Mutating a minibinder against a Corynebacterium DUF3109 family protein

The starting design is a 92-residue minibinder that pairs one of its strands with a strand near the N-terminus of its target, a DUF3109 family protein from Corynebacterium. All structures and binding effects here are predicted, not measured.

Target sequence: MNNTTVFLGYPHGTNAATSIENGTELNPDFPREWFEVYNPDDPFHLFTFDVTWLASYYQCGYGTTCQGIDGTPSHGCCPHGAFLVDAAERRNLTALVPQLTRSEWEKYTDEPEGWMEWDEIDDEPNPKTAVVDGMCIFANSASFPGGAGCALHLHALNNGLDPVQVKPEVCWQLPLRRLEDYEDRADGSEILHTTITEYIRRGWGDGGEDFTWYCTTNPACHNAAEPLWKTAKSELITMCGEKVYALLADFMKSRGTPTAVHPASANRVPGRESGER

Starting design: DDVSITAHRTKDFVEFIIRYGNHLHELDLYNPNLSDEEVDELKKRLKQRIRAVLDDDDDDDSDSILYVIYLILKEYGQDTTLINSNGDIIAA

The predicted pose of the binder on its target:
């Protein structure tokens, strides 16, 4: 029968629990500091930001420190490709993919729909990026001359585009997690409450417990030169808009001593990604 | 105040995201017959009880809050298990 489990960590015997026991990842049970602000353009839309996470020095280490969620570094977090969220996203990629070059895309194909496949969600076929050799067709390996990472991301950079305009939504949001629900206030009004926080293992559902390796609470992945709220500016603006982002940025610049520092960042080695001196 | 609860229905369960003070808890309630009204009532009860614990001057808010969450969810789930941050079963 179905069981409801209430827990802070992960059950013994899971890959998640093993990673914490081995000291690779930190225990998810740590304090967080929050910043709340209403959207200046919508008084019924509240945003709550995990500033412990957003002040962290996390960055994706694909091609360097990333070991891959299935334990294969070349797979990153993309071993299953990316489902496309709607027809507009599919049309955008259909128009964009022919513009990719062999210098940007390791698994280059000029077949019109060679980048896409269909898979089921709730017994219905849905379009997704194809999986080739156990990874997303757009994932470049570390040995690729254009560098490890997403070919769509690289194409955006080469053409002065913002990666959020190019990459599938499920790809560019990670590891930021946006959660939304409605709440009733004491005065009887209803608000939309958007929370932007860390995409920890549990955010992946039951699959997250089974990941051989994961990055967000791993100190080895907290090696950026700038805090996440700066390096993920484009993603945050896409999620909350420019005015709300500006309020977040003002808060981050003016905050006093943090009350809750992300523990994976507390032990970081400054300057690793900007070249050690 | 500093208590926020959101609920996200999937095919097989309702995912609850519970934020209070400096804590975030994510859990899945596997009860496919739980109505939208029951989810709303559960959010209301959880928020009220968590606020009551936070207003009490306890030092260990995390353990007290988890136990309150466990007790409430047990009323809505058939086999509810509390697992601590070390992975140990401490109530069932």
């Amino acid at each position: 029968m179905n069981n409801t489990t209430v827990f802070l960590g992960y059950p013994h015997g899971t890959n998640a629990a093993t990673s914490i026991e081995n000291g690779t990842e930190l225990n998810p049970d740590f304090p967080r500091e929050w910043f709340e602000v209403y959207n200046p353009d919508d008084p019924f839309h509240l945003f709550t930001f995990d500033v412990t996470w957003l002040a962290s020095y996390y960055q994706c280490g694909y091609g360097t420190t990333c070991q891959g969620i299935d334990g294969t570094p070349s797979h990153g977090c993309c071993p299953h490709g990316a489902f496309l969220v709607d027809a507009a996203e599919r049309r955008n990629l259909t128009a964009l993919v022919p513009q990719l070059t062999r210098s940007e895309w390791e698994k280059y194909t000029d077949e019109p729909e060679g980048w896409m496949e269909w898979d089921e969600i709730d017994d219905e076929p849905n379009p997704k990026t194809a999986v080739v050799d156990g990874m997303c067709i757009f994932a470049n390996s570390a040995s690729f001359p254009g560098g490890a990472g997403c070919a769509l991301h690289l194409h955006a950079l080469n053409n002065g585009l913002d990666p959020v305009q190019v990459k599938p939504e499920v790809c560019w949001q990670l590891p930021l997690r946006r959660l939304e629900d409605y709440e009733d206030r004491a005065d009887g009004s209803e608000i939309l409450h958007t929370t932007i926080t860390e995409y920890i293992r549990r955010g992946w559902g039951d699959g997250g417990e089974d990941f051989t390796w994961y990055c967000t609470t791993n100190p080895a992945c907290h090696n950026a030169a700038e805090p996440l709220w700066k390096t993920a500016k484009s993603e945050l603006i896409t999620m909350c808009g420019e005015k709300v982002y500006a309020l977040l940025a003002d808060f981050m610049k003016s905050r006093g001593t943090p009350t809750a520092v992300h523990p994976a960042s507390a032990n970081r080695v400054p300057g690793r990604e900007s070249g050690e001196r | 105040d500093d208590v926020s609860i959101t609920a996200h229905r999937t095919k097989d369960f309702v995912e609850f995201i519970i934020r209070y003070g400096n804590h975030l808890h994510e859990l899945d309630l596997y009860n496919p017959n739980l109505s939208d009204e029951e989810v709303d009532e559960l959010k209301k009860r959880l928020k009220q009880r968590i606020r009551a614990v936070l207003d009490d001057d306890d030092d260990d808010d995390s353990d007290s809050i988890l136990y309150v969450i466990y007790l409430i969810l047990k009323e809505y789930g058939q086999d509810t298990t509390l697992i601590n941050s070390n992975g140990d079963i401490i109530a069932a």

Binder Asp79, Thr81 and Ile83 make the pairing through backbone hydrogen bonds to target Thr4, Val6 and Leu8. The binder's other strands cover a mixed hydrophobic and charged surface that includes target Trp34, Glu36, Arg177 and Leu179. Each design below mutates the baseline, meaning the best binder so far.

Problem: Binder Arg19 rests against target Trp34 and Thr48 and forms a salt bridge with Glu36. Tell me if p.Arg19Val compromises predicted binding.

Solution: Yes, severely, and the baseline stays. The design cannot be placed reliably on the target, probably because valine has neither the charge to pair with Glu36 nor the length to cover Trp34.

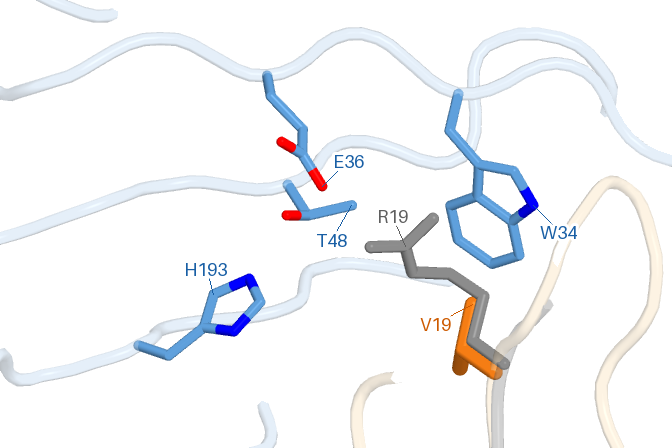
The p.Arg19Val site, with the old side chain gray, the new one orange, and target Trp34, Glu36 and Thr48 blue. Throughout, dashed lines are the polar contacts of just the one model drawn; the text goes by what most predictions agree on, which may be fewer bonds.

Problem: Binder Ala7 hydrogen-bonds through its backbone to target Asp181, Arg19 pairs with target Glu36, and Thr80 touches target Thr4. Gain, loss or no change from p.Ala7Glu/p.Arg19Val/p.Thr80Val?

Solution: A predicted loss, again without a dependable binding position. Removing Arg19 is the likely cause. The drop is smaller than with p.Arg19Val alone, so one or both companion mutations may compensate in part.

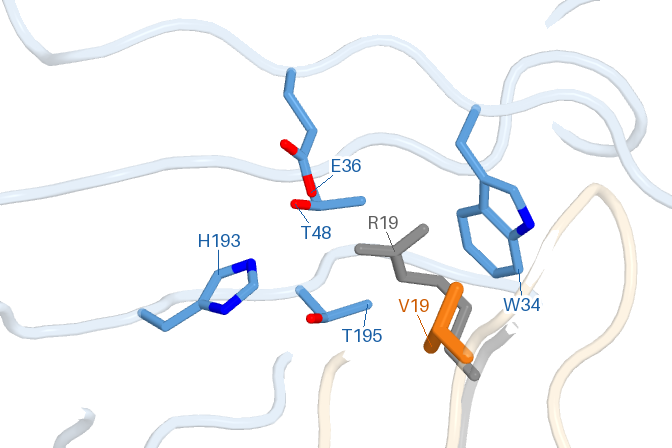
The p.Arg19Val site, overlaid on the earlier design's pose, with target Trp34, Glu36 and Thr48.

Problem: Binder His8 lies against target Leu179 and Glu180. Does p.His8Tyr reduce the binder's affinity for the target?

Solution: Yes, predicted affinity seems to decrease. Tyrosine's larger ring may fit poorly here, but the modelled complex is too uncertain to show its contacts.

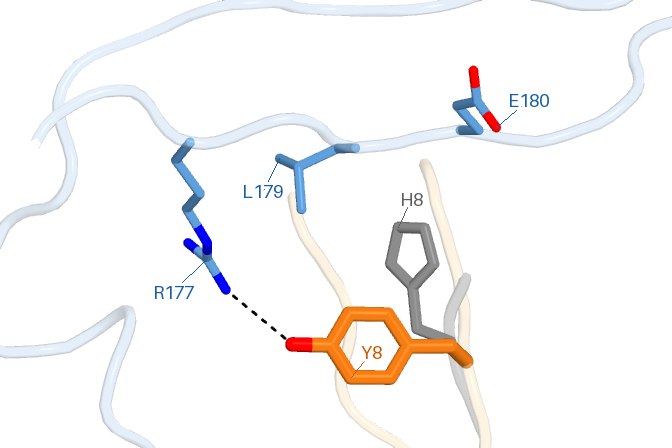
The p.His8Tyr site with target Arg177, Leu179 and Glu180.

Problem: Binder Glu15 and Glu26 both form salt bridges with target Arg177, Glu26 also meets target Arg202, and Thr80 touches target Thr4. How should p.Glu15Arg/p.Glu26Asp/p.Thr80Val be ranked against the baseline in binding the target?

Solution: Far above it in predicted binding, and all three mutations carry forward. Asp26 keeps both arginine contacts, Arg15 only grazes target Arg177, Gly203 and Gly205, and Val80 has no steady partner. Binder Leu24 gains target Thr197, while binder His8 loses target Leu179. One short acid may be enough for Arg177, but these contacts do not explain so large a gain, and no single mutation can take the credit.

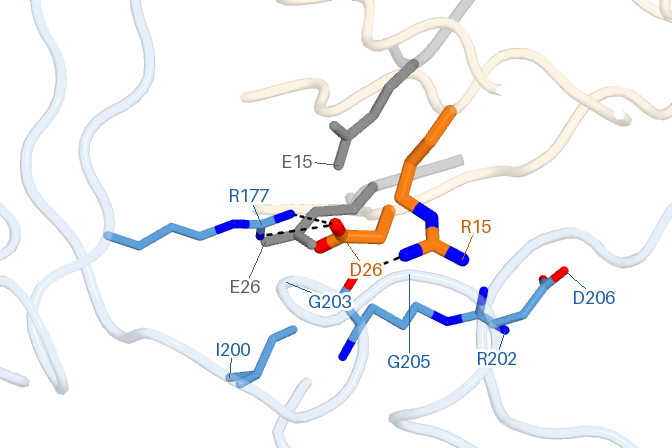
The p.Glu15Arg/p.Glu26Asp sites with target Arg177, Arg202, Gly203 and Gly205.

Problem: Binder Arg9 has no steady target contact, and Thr81 now only brushes target Thr5 and Val6. Binder Asn22 sits against target Pro31 and Arg32, bonding backbone to backbone with the latter. True or false: p.Arg9Tyr/p.Asn22Thr/p.Thr81His would cost the binder some of its binding.

Solution: True, much of the predicted binding is lost, and no reliable complex emerges. Branched threonine might distort the loop, or histidine the strand pairing, but the effects cannot be separated.

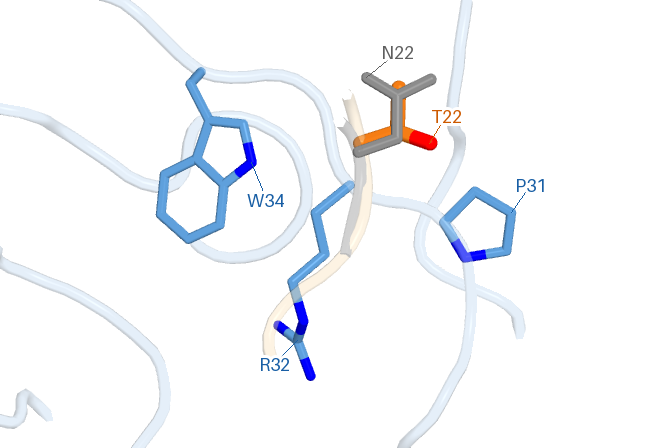
The p.Asn22Thr site with target Pro31, Arg32 and Trp34.

Problem: Binder His23 makes only glancing contact with target Trp34. Tell me if p.His23Ile compromises binding.

Solution: Yes, predicted binding is compromised. Ile23 merely skims target Asp29, Phe30 and Pro31, and binder Ile83 loses its backbone hydrogen bond to target Leu8. The hydrophobic side chain apparently earns too little packing to offset that loss.

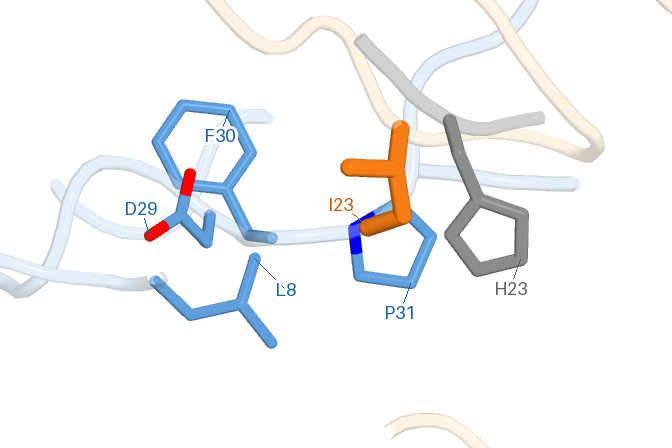
The p.His23Ile site with target Leu8, Asp29, Phe30 and Pro31.

Problem: Binder Asn22, in a loop, touches target Pro31 and Arg32 and shares a backbone hydrogen bond with Arg32. Gain, loss or no change from p.Asn22Arg?

Solution: Essentially no predicted change, so the baseline keeps asparagine. Arg22 retains the Pro31 contact and the backbone bond, and reaches target Thr259, hydrogen-bonding to its backbone. The preserved main-chain bond may matter more than anything the flexible side chain adds.

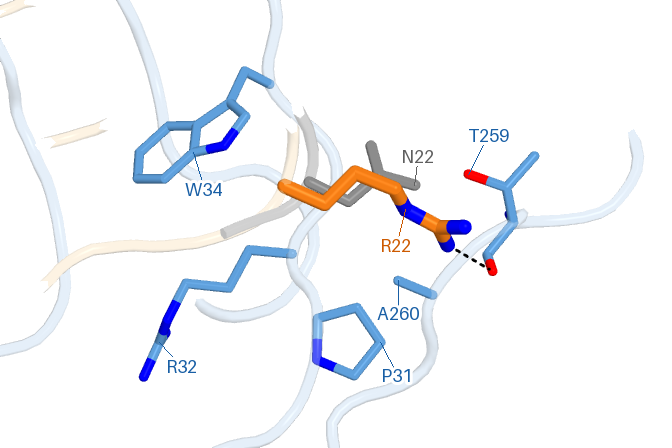
The p.Asn22Arg site with target Pro31, Arg32 and Thr259.

Problem: Binder Thr6 grazes target Leu179, Glu180 and Asp181, Ile17 presses against target Leu179, and Leu82 now lacks a steady target contact. Does p.Thr6Tyr/p.Ile17Leu/p.Leu82Ile reduce the binder's affinity?

Solution: Yes, predicted affinity seems to fall sharply, leaving no trustworthy placement. Added bulk and altered branching could spoil the fit around Leu179, though any of these strand mutations may be responsible.

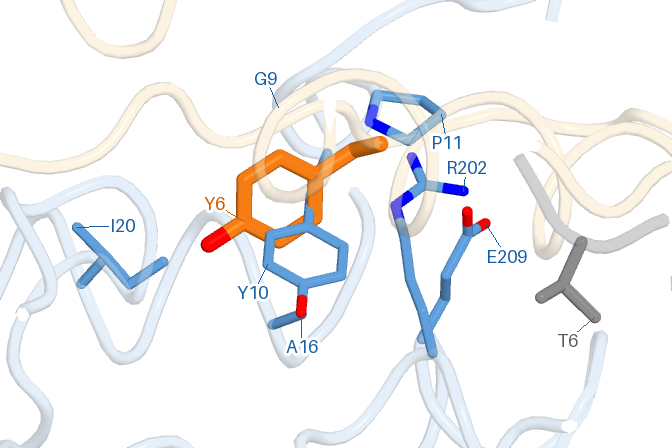
The p.Thr6Tyr site, overlaid on the earlier design's pose, with target Gly9, Tyr10, Pro11 and Arg202.

Problem: Binder Thr6, on the first strand, only just reaches target Leu179, Glu180 and Asp181. How should p.Thr6Val be ranked against the baseline?

Solution: Above it in predicted binding, making this the new baseline. Binder Val6 packs against target Leu179, and swapping a hydroxyl for a methyl probably suits that hydrophobic neighbour without adding bulk. Elsewhere, binder Leu73 meets target Val6 and binder Val80 gains a backbone bond to target Thr4, while binder Lys11 loses its salt bridge to target Asp123.

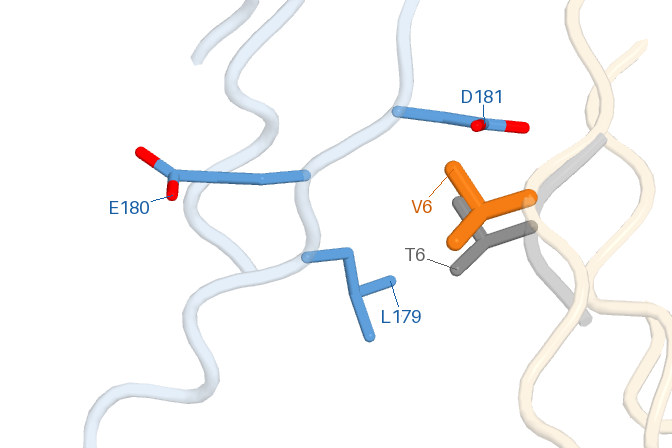
The p.Thr6Val site with target Leu179, Glu180 and Asp181.

Problem: Binder Asp26 engages target Arg177 and Arg202, and Tyr30 hydrogen-bonds to target Asp206. Binder Ser85 nestles against target Leu8 and Asp29, with a backbone hydrogen bond to Asn27. True or false: p.Asp26Glu/p.Tyr30Thr/p.Ser85Glu would cost the binder some binding.

Solution: True, and the predicted loss is large. Glu26 keeps the Arg177 salt bridge but loses Arg202, Thr30 bonds to target Asn3 and Thr4 instead of Asp206, and Glu85 hardly reaches Asn27. Repulsion between Glu85 and target Asp29 may contribute, but no mutation is isolated.

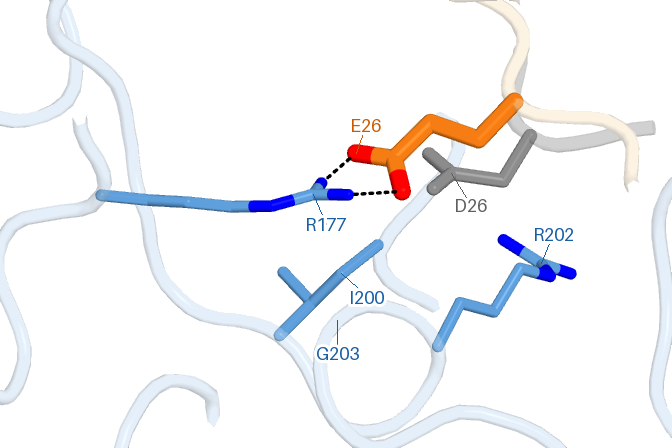
The p.Asp26Glu site with target Arg177, Ile200 and Arg202.

Problem: Binder Ile83 pairs its backbone with target Val6 and Leu8 and leans on target Phe7. Tell me if p.Ile83Val compromises binding.

Solution: Yes, predicted binding suffers greatly. Val83 keeps those contacts and adds target Thr5, so the local picture does not explain it. Farther away, binder Phe13 loses target Asp206 and binder Arg15 loses target Arg202, suggesting that the smaller side chain shifts how the binder sits.

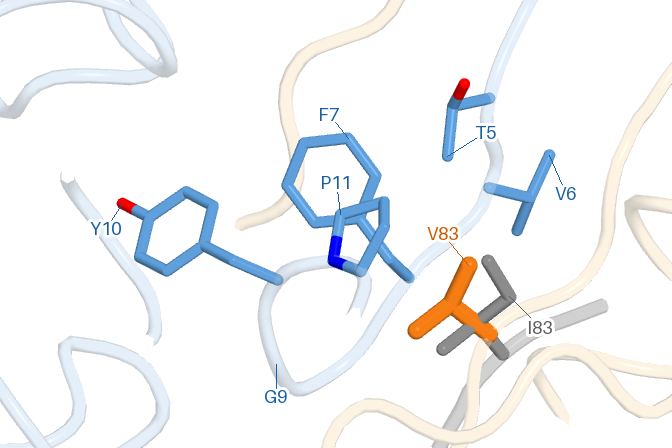
The p.Ile83Val site with target Thr5, Val6 and Phe7.

Problem: Binder Ser85, in a loop, contacts target Leu8 and Asp29 and makes a backbone hydrogen bond to target Asn27. Gain, loss or no change from p.Ser85Tyr?

Solution: A large predicted loss. Tyr85 keeps only Asp29, and binder Asp79 and Val80 lose contacts with target Asn3 and Thr4. Both tyrosine and the earlier glutamate forfeit Leu8 and the Asn27 bond, so this spot probably needs a small residue.

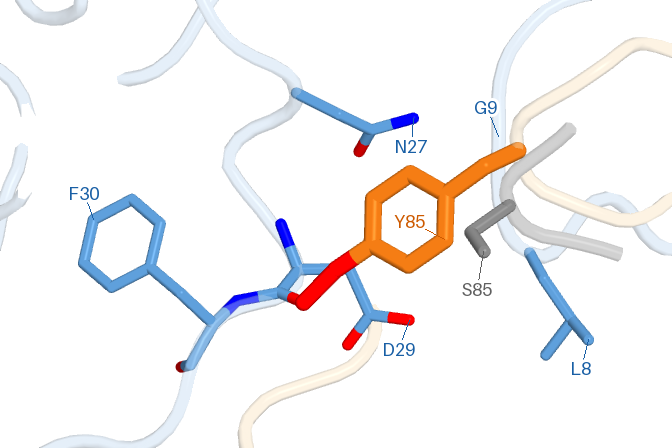
The p.Ser85Tyr site with target Leu8, Asn27 and Asp29.

Problem: Binder Val6 touches target Leu179, His25 rests on target Leu8, and Asn84 brushes target Leu8 and Gly9. Does p.Val6Thr/p.His25Lys/p.Asn84Asp reduce the binder's affinity?

Solution: Yes, computed affinity seems to drop steeply. Binder Thr6 trades Leu179 for target Asp181, Lys25 adds a salt bridge to target Asp29, and Asp84 remains peripheral. Undoing the helpful valine likely accounts for part of the decline, which the new charge pair does not prevent.

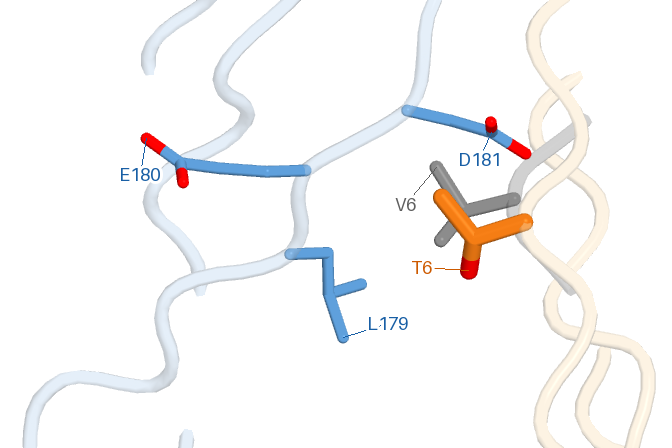
The p.Val6Thr site with target Leu179, Glu180 and Asp181.

Problem: Binder Leu27, on the third strand, packs against target Val6 and Phe7. How should p.Leu27Tyr be ranked against the baseline?

Solution: Below it in predicted binding. Tyr27 keeps both partners and hydrogen-bonds to the Phe7 backbone, but binder Phe13 and Arg15 let go of target Asp206 and Arg202, respectively. Accommodating the ring may pull the binder off that patch.

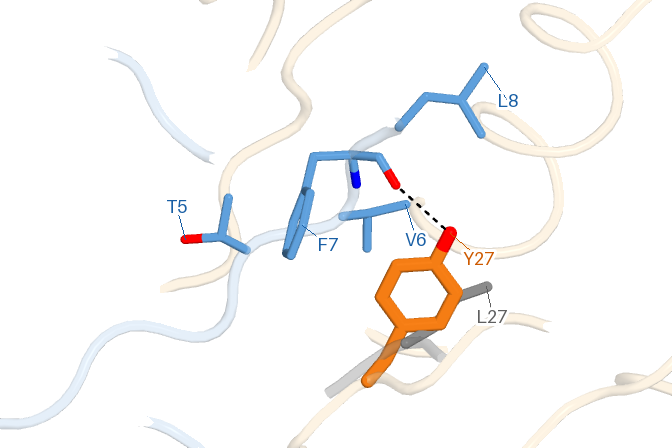
The p.Leu27Tyr site with target Val6, Phe7 and Leu8.

Problem: Binder Leu24 lies on target Trp34, Tyr70 sits in a helix without steady target contact, and Asp79 touches target Asn3. True or false: p.Leu24Asp/p.Tyr70Glu/p.Asp79Glu would cost the binder some binding.

Solution: True, predicted binding is far weaker. Asp24 adds a salt bridge to target Arg32, Glu79 pairs its backbone with target Asn2 and Thr4, and Glu70 stays unengaged. However, binder Gly21, Leu29 and Leu73 lose target contacts. A charge against Trp34 may be costly, though the other mutations could share the blame.

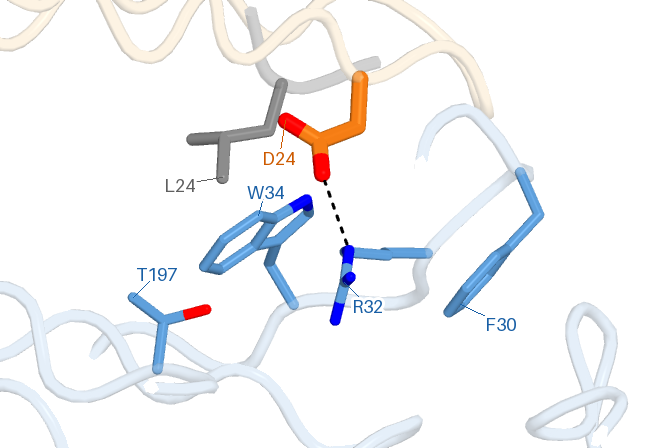
The p.Leu24Asp site with target Phe30, Arg32 and Trp34.

Problem: Binder Asp79, on the pairing strand, contacts target Asn3. Tell me if p.Asp79Asn compromises binding.

Solution: Yes, predicted binding is badly compromised. Asn79 keeps Asn3 and adds a backbone bond to target Thr4, yet binder Phe13, Arg15 and Leu27 lose target Asp206, Gly205 and Val6, respectively. Nothing local explains the drop; removing the charge may reposition the binder.

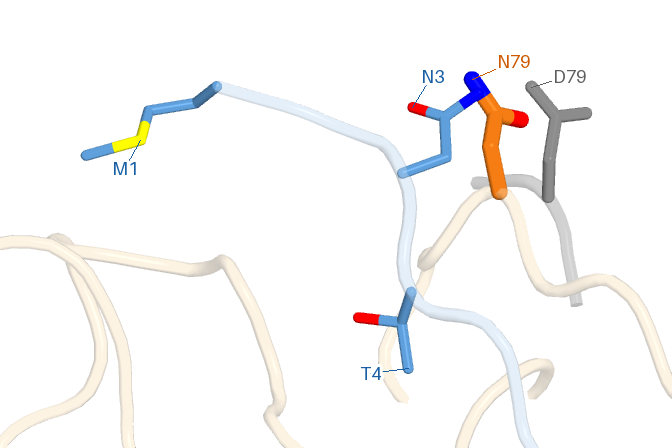
The p.Asp79Asn site with target Met1, Asn3 and Thr4.

The best design overall is p.Thr6Val/p.Glu15Arg/p.Glu26Asp/p.Thr80Val. It is predicted to bind far better than the starting design, with moderate confidence in its modelled interface.

Final design: DDVSIVAHRTKDFVRFIIRYGNHLHDLDLYNPNLSDEEVDELKKRLKQRIRAVLDDDDDDDSDSILYVIYLILKEYGQDVTLINSNGDIIAA

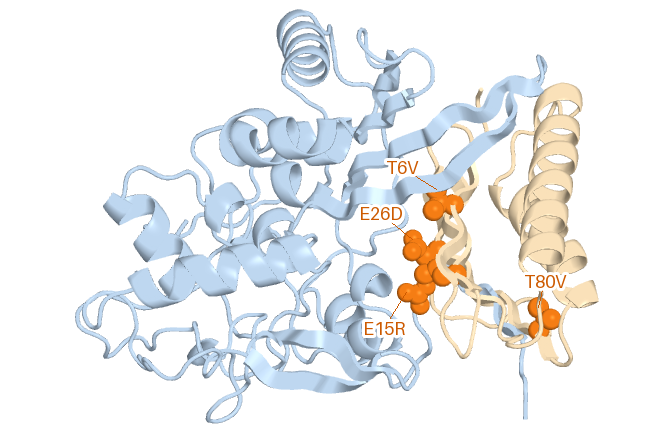
The whole final complex, with the target pale blue, the binder pale orange, and side chains that differ from the start as orange spheres.

The predictions favor a binder whose Val80, Thr81 and Ile83 pair with the backbone of target Thr4, Val6 and Leu8. Along that binder stretch, they prefer aspartate at 79, isoleucine over valine at 83, and a small serine at 85. They also favor compact hydrophobic side chains on hydrophobic patches: binder Val6 and Ile17 on target Leu179, Leu24 on target Trp34, and Leu27 on target Val6 and Phe7. Binder Arg19 supplies a long, positive partner for target Glu36, and Asp26 an acid for target Arg177, although Asp26, Arg15 and Val80 are supported only as a set.

Binder position 22 tolerates arginine with its backbone bond intact. The predictions disfavor valine at 19, isoleucine at 23, and tyrosine at 8, 27 or 85. They also warn against gaining a local hydrogen bond while binder Phe13 and Arg15 lose their hold on the target between Arg202 and Asp206.